# Substitutions at the interface between a minibinder and y4wH

A phenylalanine on a β-strand marks the binding site on y4wH, an uncharacterized protein from Sinorhizobium fredii. Its ring offers a surface for nonpolar packing, and its backbone can pair with a strand of the 81-residue minibinder examined here. All structures and outcomes below are computed predictions, plausible but untested by experiment.

Target sequence: MKHIVATLFGILFATAANAAGDSHVLASFPELERALTTGKPVTVTVDLGMCTPATSDTPSTKTRGGVSIDGYRITSDGTLAFADQHFTIDRDGKPVIQFLRYRIRPDGGAEFTMVVFNVPSYERKGTSRVYKCSIGHGLSFFSSQ

Starting binder sequence: MPTLEELERQLKALEPQSPEKLLKQFKMGLEHFQANPQIRKLKVDAVVYKDGEPDNSPVYEATLDRETGTAKVRKPKYYPF

The predicted pose of the binder on its target:
Amino acid sequence: MKHIVATLFGILFATAANAAGDSHVLASFPELERALTTGKPVTVTVDLGMCTPATSDTPSTKTRGGVSIDGYRITSDGTLAFADQHFTIDRDGKPVIQFLRYRIRPDGGAEFTMVVFNVPSYERKGTSRVYKCSIGHGLSFFSSQ
Amino acid sequence: MPTLEELERQLKALEPQSPEKLLKQFKMGLEHFQANPQIRKLKVDAVVYKDGEPDNSPVYEATLDRETGTAKVRKPKYYPF
């Protein structure tokens, strides 16, 4: 009796996976690594309100964001590393570059770092902000394939 | 080289609330890109701050590409910072 119900439930999950344009959640490091290493497009969303500040100079925040992963590397200890950077105008009307670094360990633990540089000098503005997150908690990964 | 006219056209197609303010920020990013030929691609985030609500401000992002000579404007899902 219970085995027949589980089989029907499994079939329903398989049909949901056929929807074109749907995002597929990559809920673990092996799923994330496999998606990237097989060439699938991957997007990350960030919710720093679900992360923990990792240094005394890092403020709590509810900032949210997202980026498509254009390039990445797996370091010798198995850590997934990728980065992003943006030119923007700060609240004082001054041009800055924001450098964002993502490091995700095989156990699913993650670190998000933001550093701000003045331009055109590229001198550091303020201190690094560092947040501890994890896959599914502050950082969420998606593939459209 | 991406042009301001192309950035304006794509930005206006997204029907933003403050297109002139956003375009000024894109212009500053384009000038930085033009002044730094070593930069192959540049993401430029444009946002209008509202009193007390920066995390809810719409963000528009332009990607400038030196190799293709093109710009692409989109509305990001979240404010990046």

In the starting design, binder residues M28, H32, L42 and V44 surround this phenylalanine, target F87, while binder K43 and D45 hydrogen-bond to its backbone. Each mutant is made from, and compared with, the best design so far, called the template. Substitutions are always in the binder.

## 1. Q25F, Y78S, Y79L

This mutant is predicted to lose much of its affinity. In the template, helical Q25 rests against target I89, and Y78, in the C-terminal tail, covers target T45, R64 and G65. The mutant cannot be placed reliably on the target, so no particular contact or substitution can be blamed.

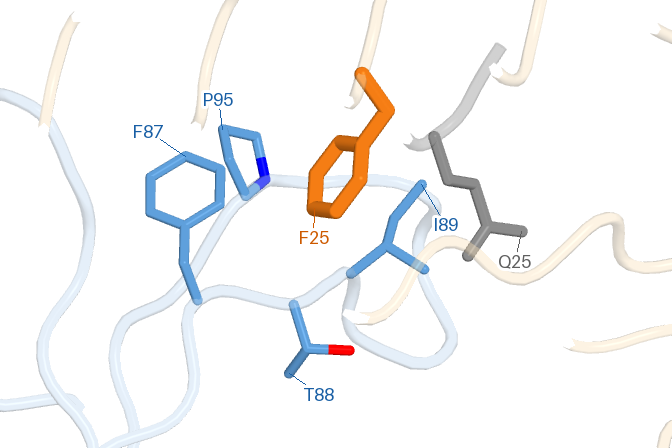
Q25F near target F87, T88, I89 and P95, with the old side chain gray, the new one orange and target residues blue. In every panel, a dashed line is a polar contact in that particular model; the text counts only contacts that most of the models share.

## 2. M28A, P80R, F81R

With these substitutions, the design is expected to bind much like the template, which is retained. Binder A28 still touches target F87 but no longer reaches I89. Binder F81 had occupied a largely hydrophobic pocket of target L48, T63, L100, F112 and M114. In a shifted pose, R81 lies against target L8 instead, and the two arginines form backbone hydrogen bonds with target T63 and K62, which may offset the lost packing.

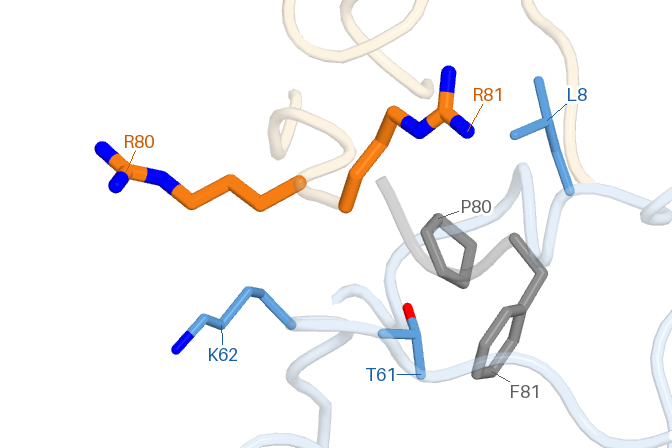
F81R and P80R with target L8, T61 and K62, the old binder overlaid on the new pose.

## 3. Y78E

Compared with the template, Y78E has about equivalent predicted binding and is not adopted. The glutamate gives up the tyrosine's packing, and binder H32 loses target Y122. New bonds from binder E53 and D55 to target R91 may compensate.

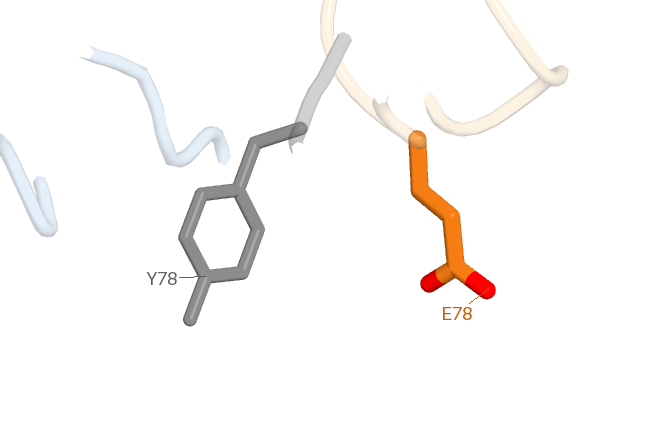
Y78E, with the old binder overlaid on the new pose and no target residue close enough to draw.

## 4. L42I, Y78I, F81R

These substitutions weaken modelled binding. Binder I42 preserves the contact with target F87, but the pose shifts, I78 finds no stable partner, and R81 lies against target K62, outside the pocket. F81R also occurs in the neutral mutant 2, so the vacated pocket alone does not explain the decline.

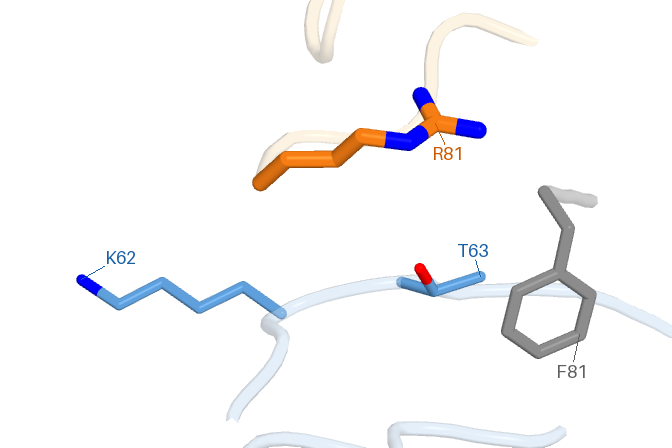
F81R with target K62 and T63, the old binder overlaid on the new pose.

## 5. Q25A, M28A, Y78F

The predicted hold of this mutant is probably looser. Binder A25 retains target I89, whereas A28 keeps only target F87. Binder F78 leaves target T45 and G65 but gains a backbone bond to G66. Thinner packing from the helix is a possible cause, although M28A is tolerated in mutant 2.

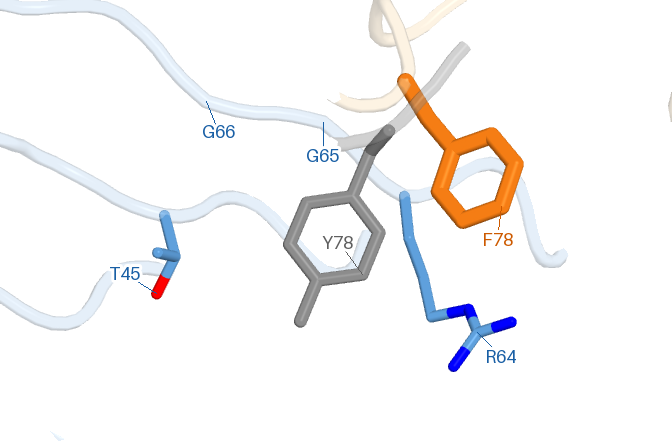
Y78F with target T45, R64, G65 and G66.

## 6. V44Y, D45Q, F81T

This mutant suffers a large loss of predicted affinity. In the template, V44 and D45 lie on the strand that pairs with target F87, and F81 fills the pocket. Altering both regions at once may be too disruptive, but the mutant yields no dependable pose in which to check this.

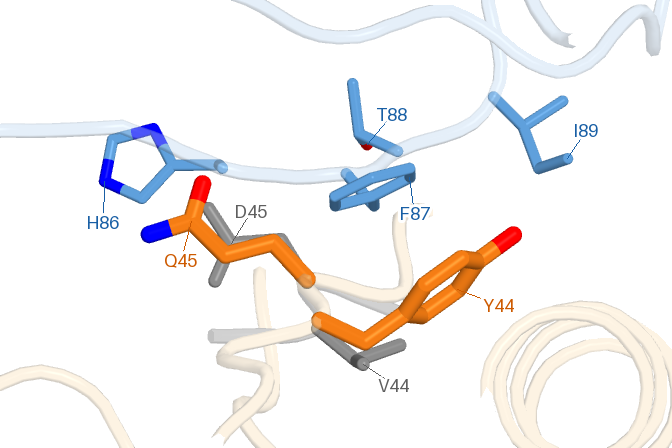
D45Q and V44Y with target H86, F87, T88 and I89.

## 7. H32L, Y79L, F81Y

With these substitutions, the design is expected to bind far more weakly. Binder L32 keeps target F87 but loses the histidine's packing against V119 and Y122, and has no polar group to hydrogen-bond to the latter. Binder Y81 moves from the pocket to target G65, H86 and Q98, perhaps because a hydroxyl is costly to bury. Binder L79 gains a backbone bond to target G66, but binder L42 and V44 come away from target F87. No substitution can be singled out.

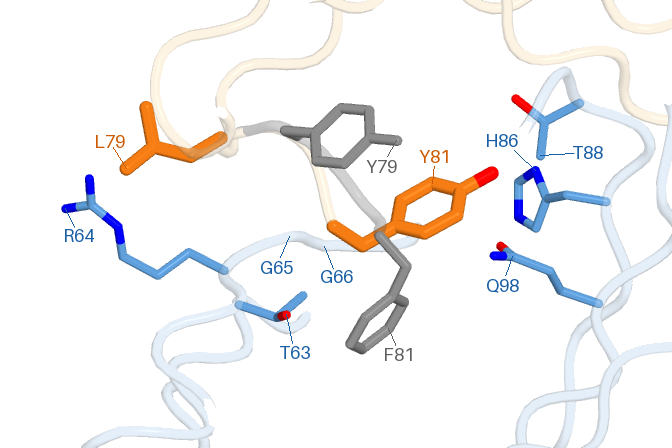
F81Y and Y79L with target T63, R64, G65, G66, H86 and Q98.

## 8. D45S, Y78F, F81W

Set against the template, this mutant has similar computed binding and is not carried forward. Binder S45 preserves the bonds to target F87 and T88, as befits interactions involving the backbone, and F78 stays on target R64 and G65. W81, possibly too bulky for the pocket, settles against target T45 and F142. In the shifted pose, new hydrogen bonds from binder D55 to target T61 and T63 may make up the difference.

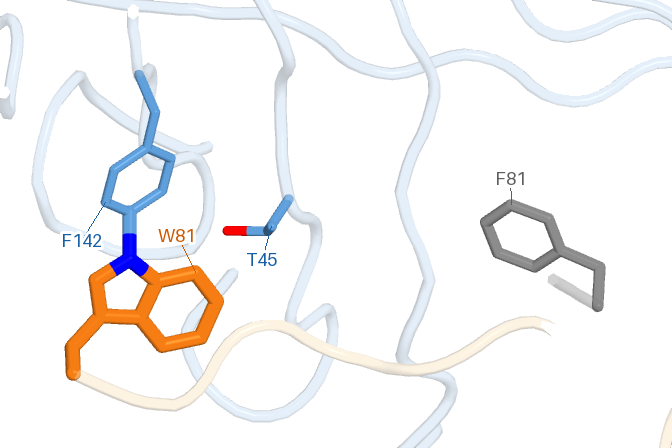
F81W with target T45 and F142, the old binder overlaid on the new pose.

## 9. E61R

E61R strengthens modelled binding, and the mutant becomes the template. The glutamate, on the binder's second strand, only grazed target H86, whereas the arginine forms a salt bridge with target D84. Binder K43 also gains one with target D70. The charge reversal appears to suit this acidic patch.

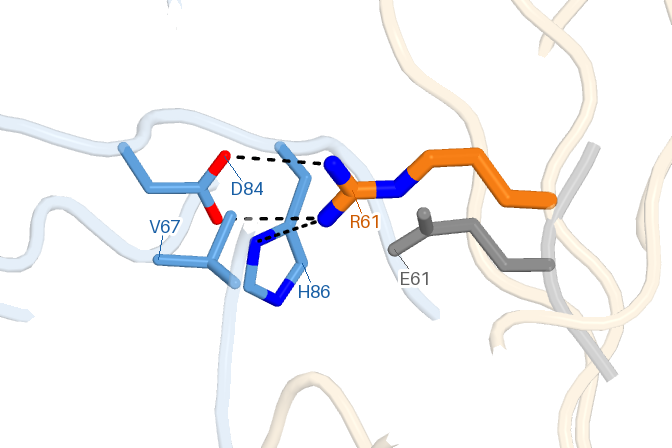
E61R with target V67, D84 and H86.

## 10. Y78K

The predicted effect of Y78K is a looser hold. In the new template, Y78 lies across target T43, T45 and G66, while the lysine makes only a backbone hydrogen bond to target R64. The pose shifts, separating binder H32 from target Y122 and binder K43 from target D70. The ring may help to seat this template, although the starting design tolerates its loss.

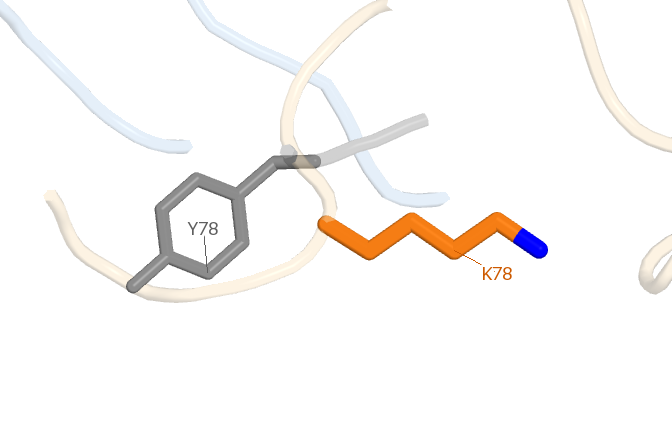
Y78K, with the old binder overlaid on the new pose and no target residue within drawing range.

## 11. H32Y, Y49T, Y79L

This mutant is predicted to lose affinity. Binder Y32 keeps the histidine's contacts and adds target I97. However, the short T49 no longer reaches target R91, and L79 loses the backbone bond to target G66. These losses seem the likelier cause, though the substitutions are not separated.

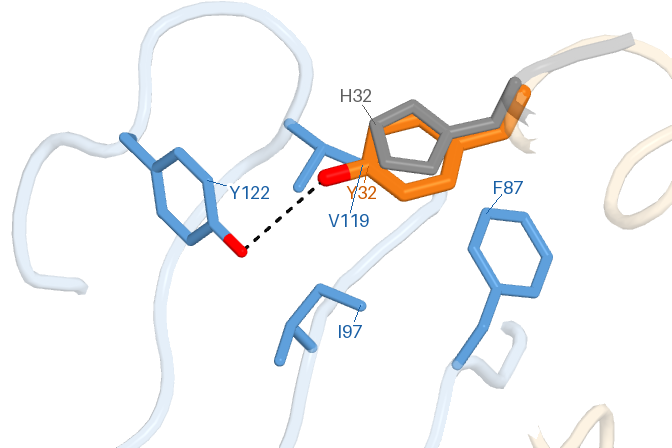
H32Y with target F87, I97, V119 and Y122.

## 12. Q17E, Y49W, F81L

With these substitutions, the design is expected to bind more strongly, and all three enter the template. Binder W49 covers target D90 as well as R91. L81 stays in the pocket, against target V46, T63, L100 and F112, and adds a backbone hydrogen bond to target Q98, so an aromatic ring seems unnecessary there. Binder D55 gains a salt bridge with target R64. Position 17 has no persistent contact before or after.

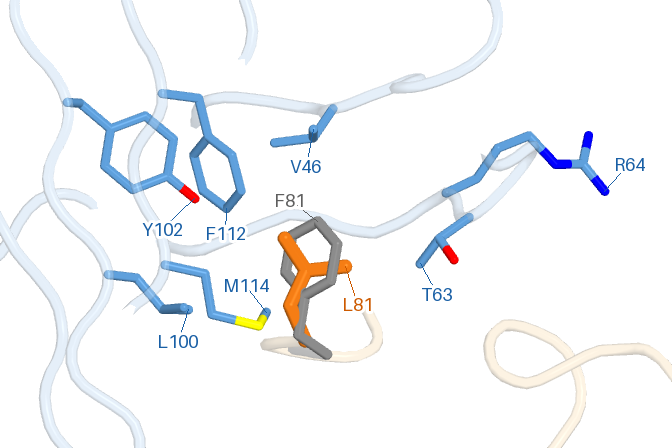
F81L with target V46, T63, R64, L100, Y102, F112 and M114.

## 13. K77P

Relative to the template, K77P has worse predicted binding. Neither residue holds a stable contact with the target, so the effect is presumably indirect. Proline restricts the backbone and may reposition the tail: binder Y78 loses target T43, and binder D55 loses target R64. New polar contacts from binder D51 and N56 apparently do not compensate.

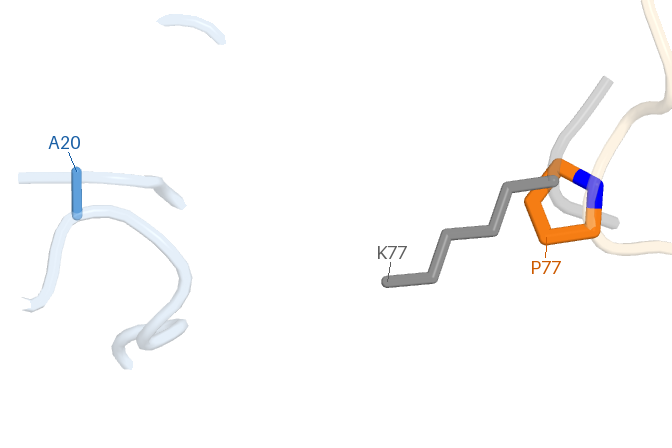
K77P with target A20.

## 14. L7I, P54E, Y78D

These substitutions greatly weaken modelled binding. Position 7 stays off the interface, and E54 forms a salt bridge with target R91. D78, however, abandons the tyrosine's packing against target T43, T45, G65 and G66. The pose shifts, and binder K43 loses target D70. The missing ring is a plausible cause, but this mutant does not isolate it.

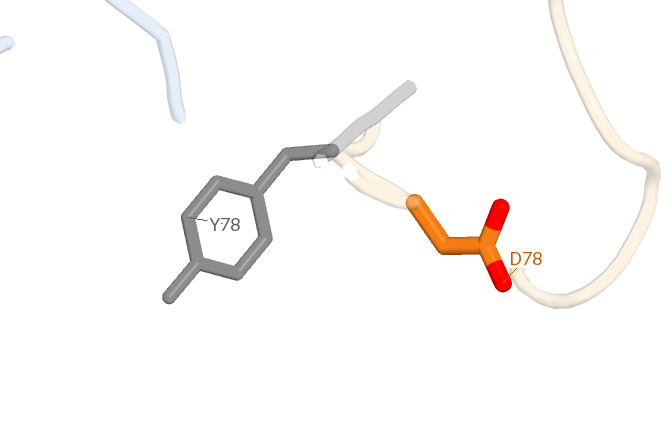
Y78D, with the old binder overlaid on the new pose and no target residue near enough to show.

## 15. W49Y

Reverting W49 to tyrosine loosens the predicted hold. The tyrosine still meets target D90 and R91 and even hydrogen-bonds to the backbone of target I89, but binder D55 loses its salt bridge with target R64. This suggests that tryptophan contributes to the gain in mutant 12, perhaps because its broader ring steadies the loop.

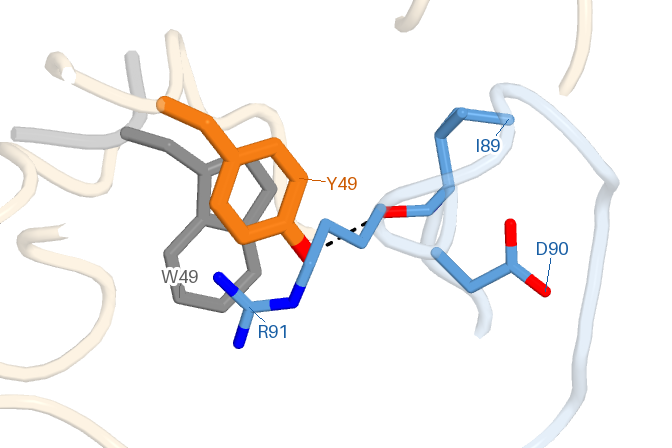
W49Y with target I89, D90 and R91.

## 16. P54E, K72T, P76L

This mutant gains predicted affinity and becomes the template. Where binder P54 only brushed target R91, E54 forms a salt bridge with it. Positions 72 and 76 make no lasting contact, although the tail adjusts: binder P80 meets target H86, and L81 trades target L100 for G65. The salt bridge is the most direct explanation, but P54E also appears in the unfavorable mutant 14, and its companions here may contribute.

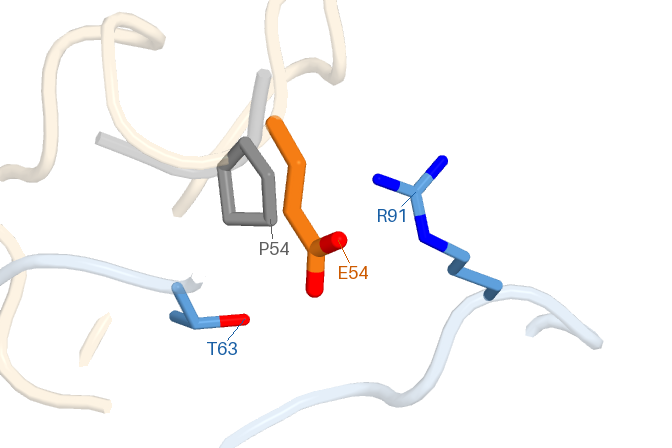
P54E with target T63 and R91.

## 17. Y78N

With Y78N, the design is expected to bind far more weakly, and the template stands. The asparagine keeps target G66 but loses T43 and T45, and binder D55 moves from target R64 to T63. A small amide probably cannot span the surface that the ring covers in this template.

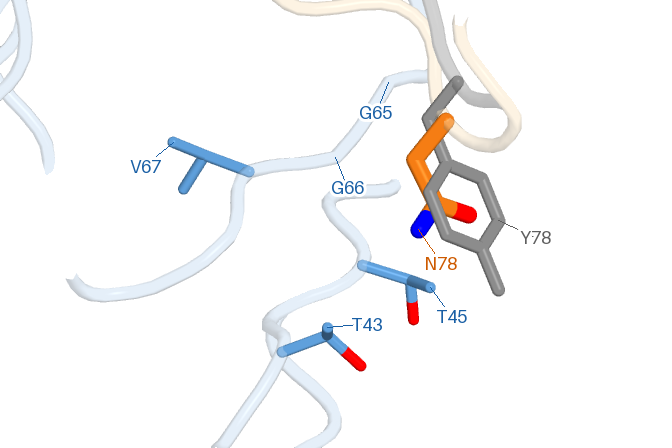
Y78N with target T43, T45, G65, G66 and V67.

## The final design

Mutant 16 is the best design overall, carrying Q17E, Y49W, P54E, E61R, K72T, P76L and F81L. Its predicted binding is far better than that of the start, and its interface is modelled with confidence.

Final binder sequence: MPTLEELERQLKALEPESPEKLLKQFKMGLEHFQANPQIRKLKVDAVVWKDGEEDNSPVYRATLDRETGTATVRKLKYYPL

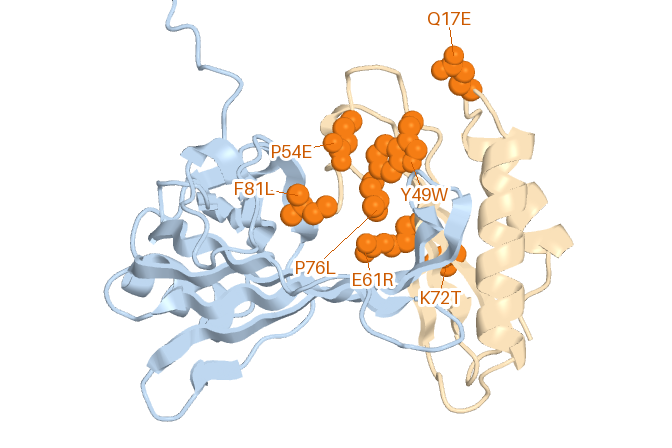
The final complex, with the target pale blue, the binder pale orange and side chains that differ from the start as orange spheres.

## What the target asks of a binder

The predictions favor a core built around target F87, with backbone pairing from binder positions 43 and 45 and nonpolar packing from 28, 42 and 44. Histidine at binder position 32 extends this core by hydrogen-bonding to target Y122.

Around the core, they favor complementary charges: binder K43 and R61 toward the acidic patch of target D70 and D84, and binder E54 and D55 toward target R91 and R64, respectively. At binder position 49, tryptophan is preferred to tyrosine against target R91.

In the tail, the favored residues are a tyrosine at 78, lying over target T43, T45 and G66, and a medium-sized hydrophobic residue such as leucine at 81, beside target V46 and F112. Arginine, tyrosine and tryptophan at 81 all leave that pocket, though not always at a net cost. The predictions argue against proline at 77 and against small polar or charged residues at 78: the starting design tolerates glutamate there, but every later mutant lacking the ring fares worse.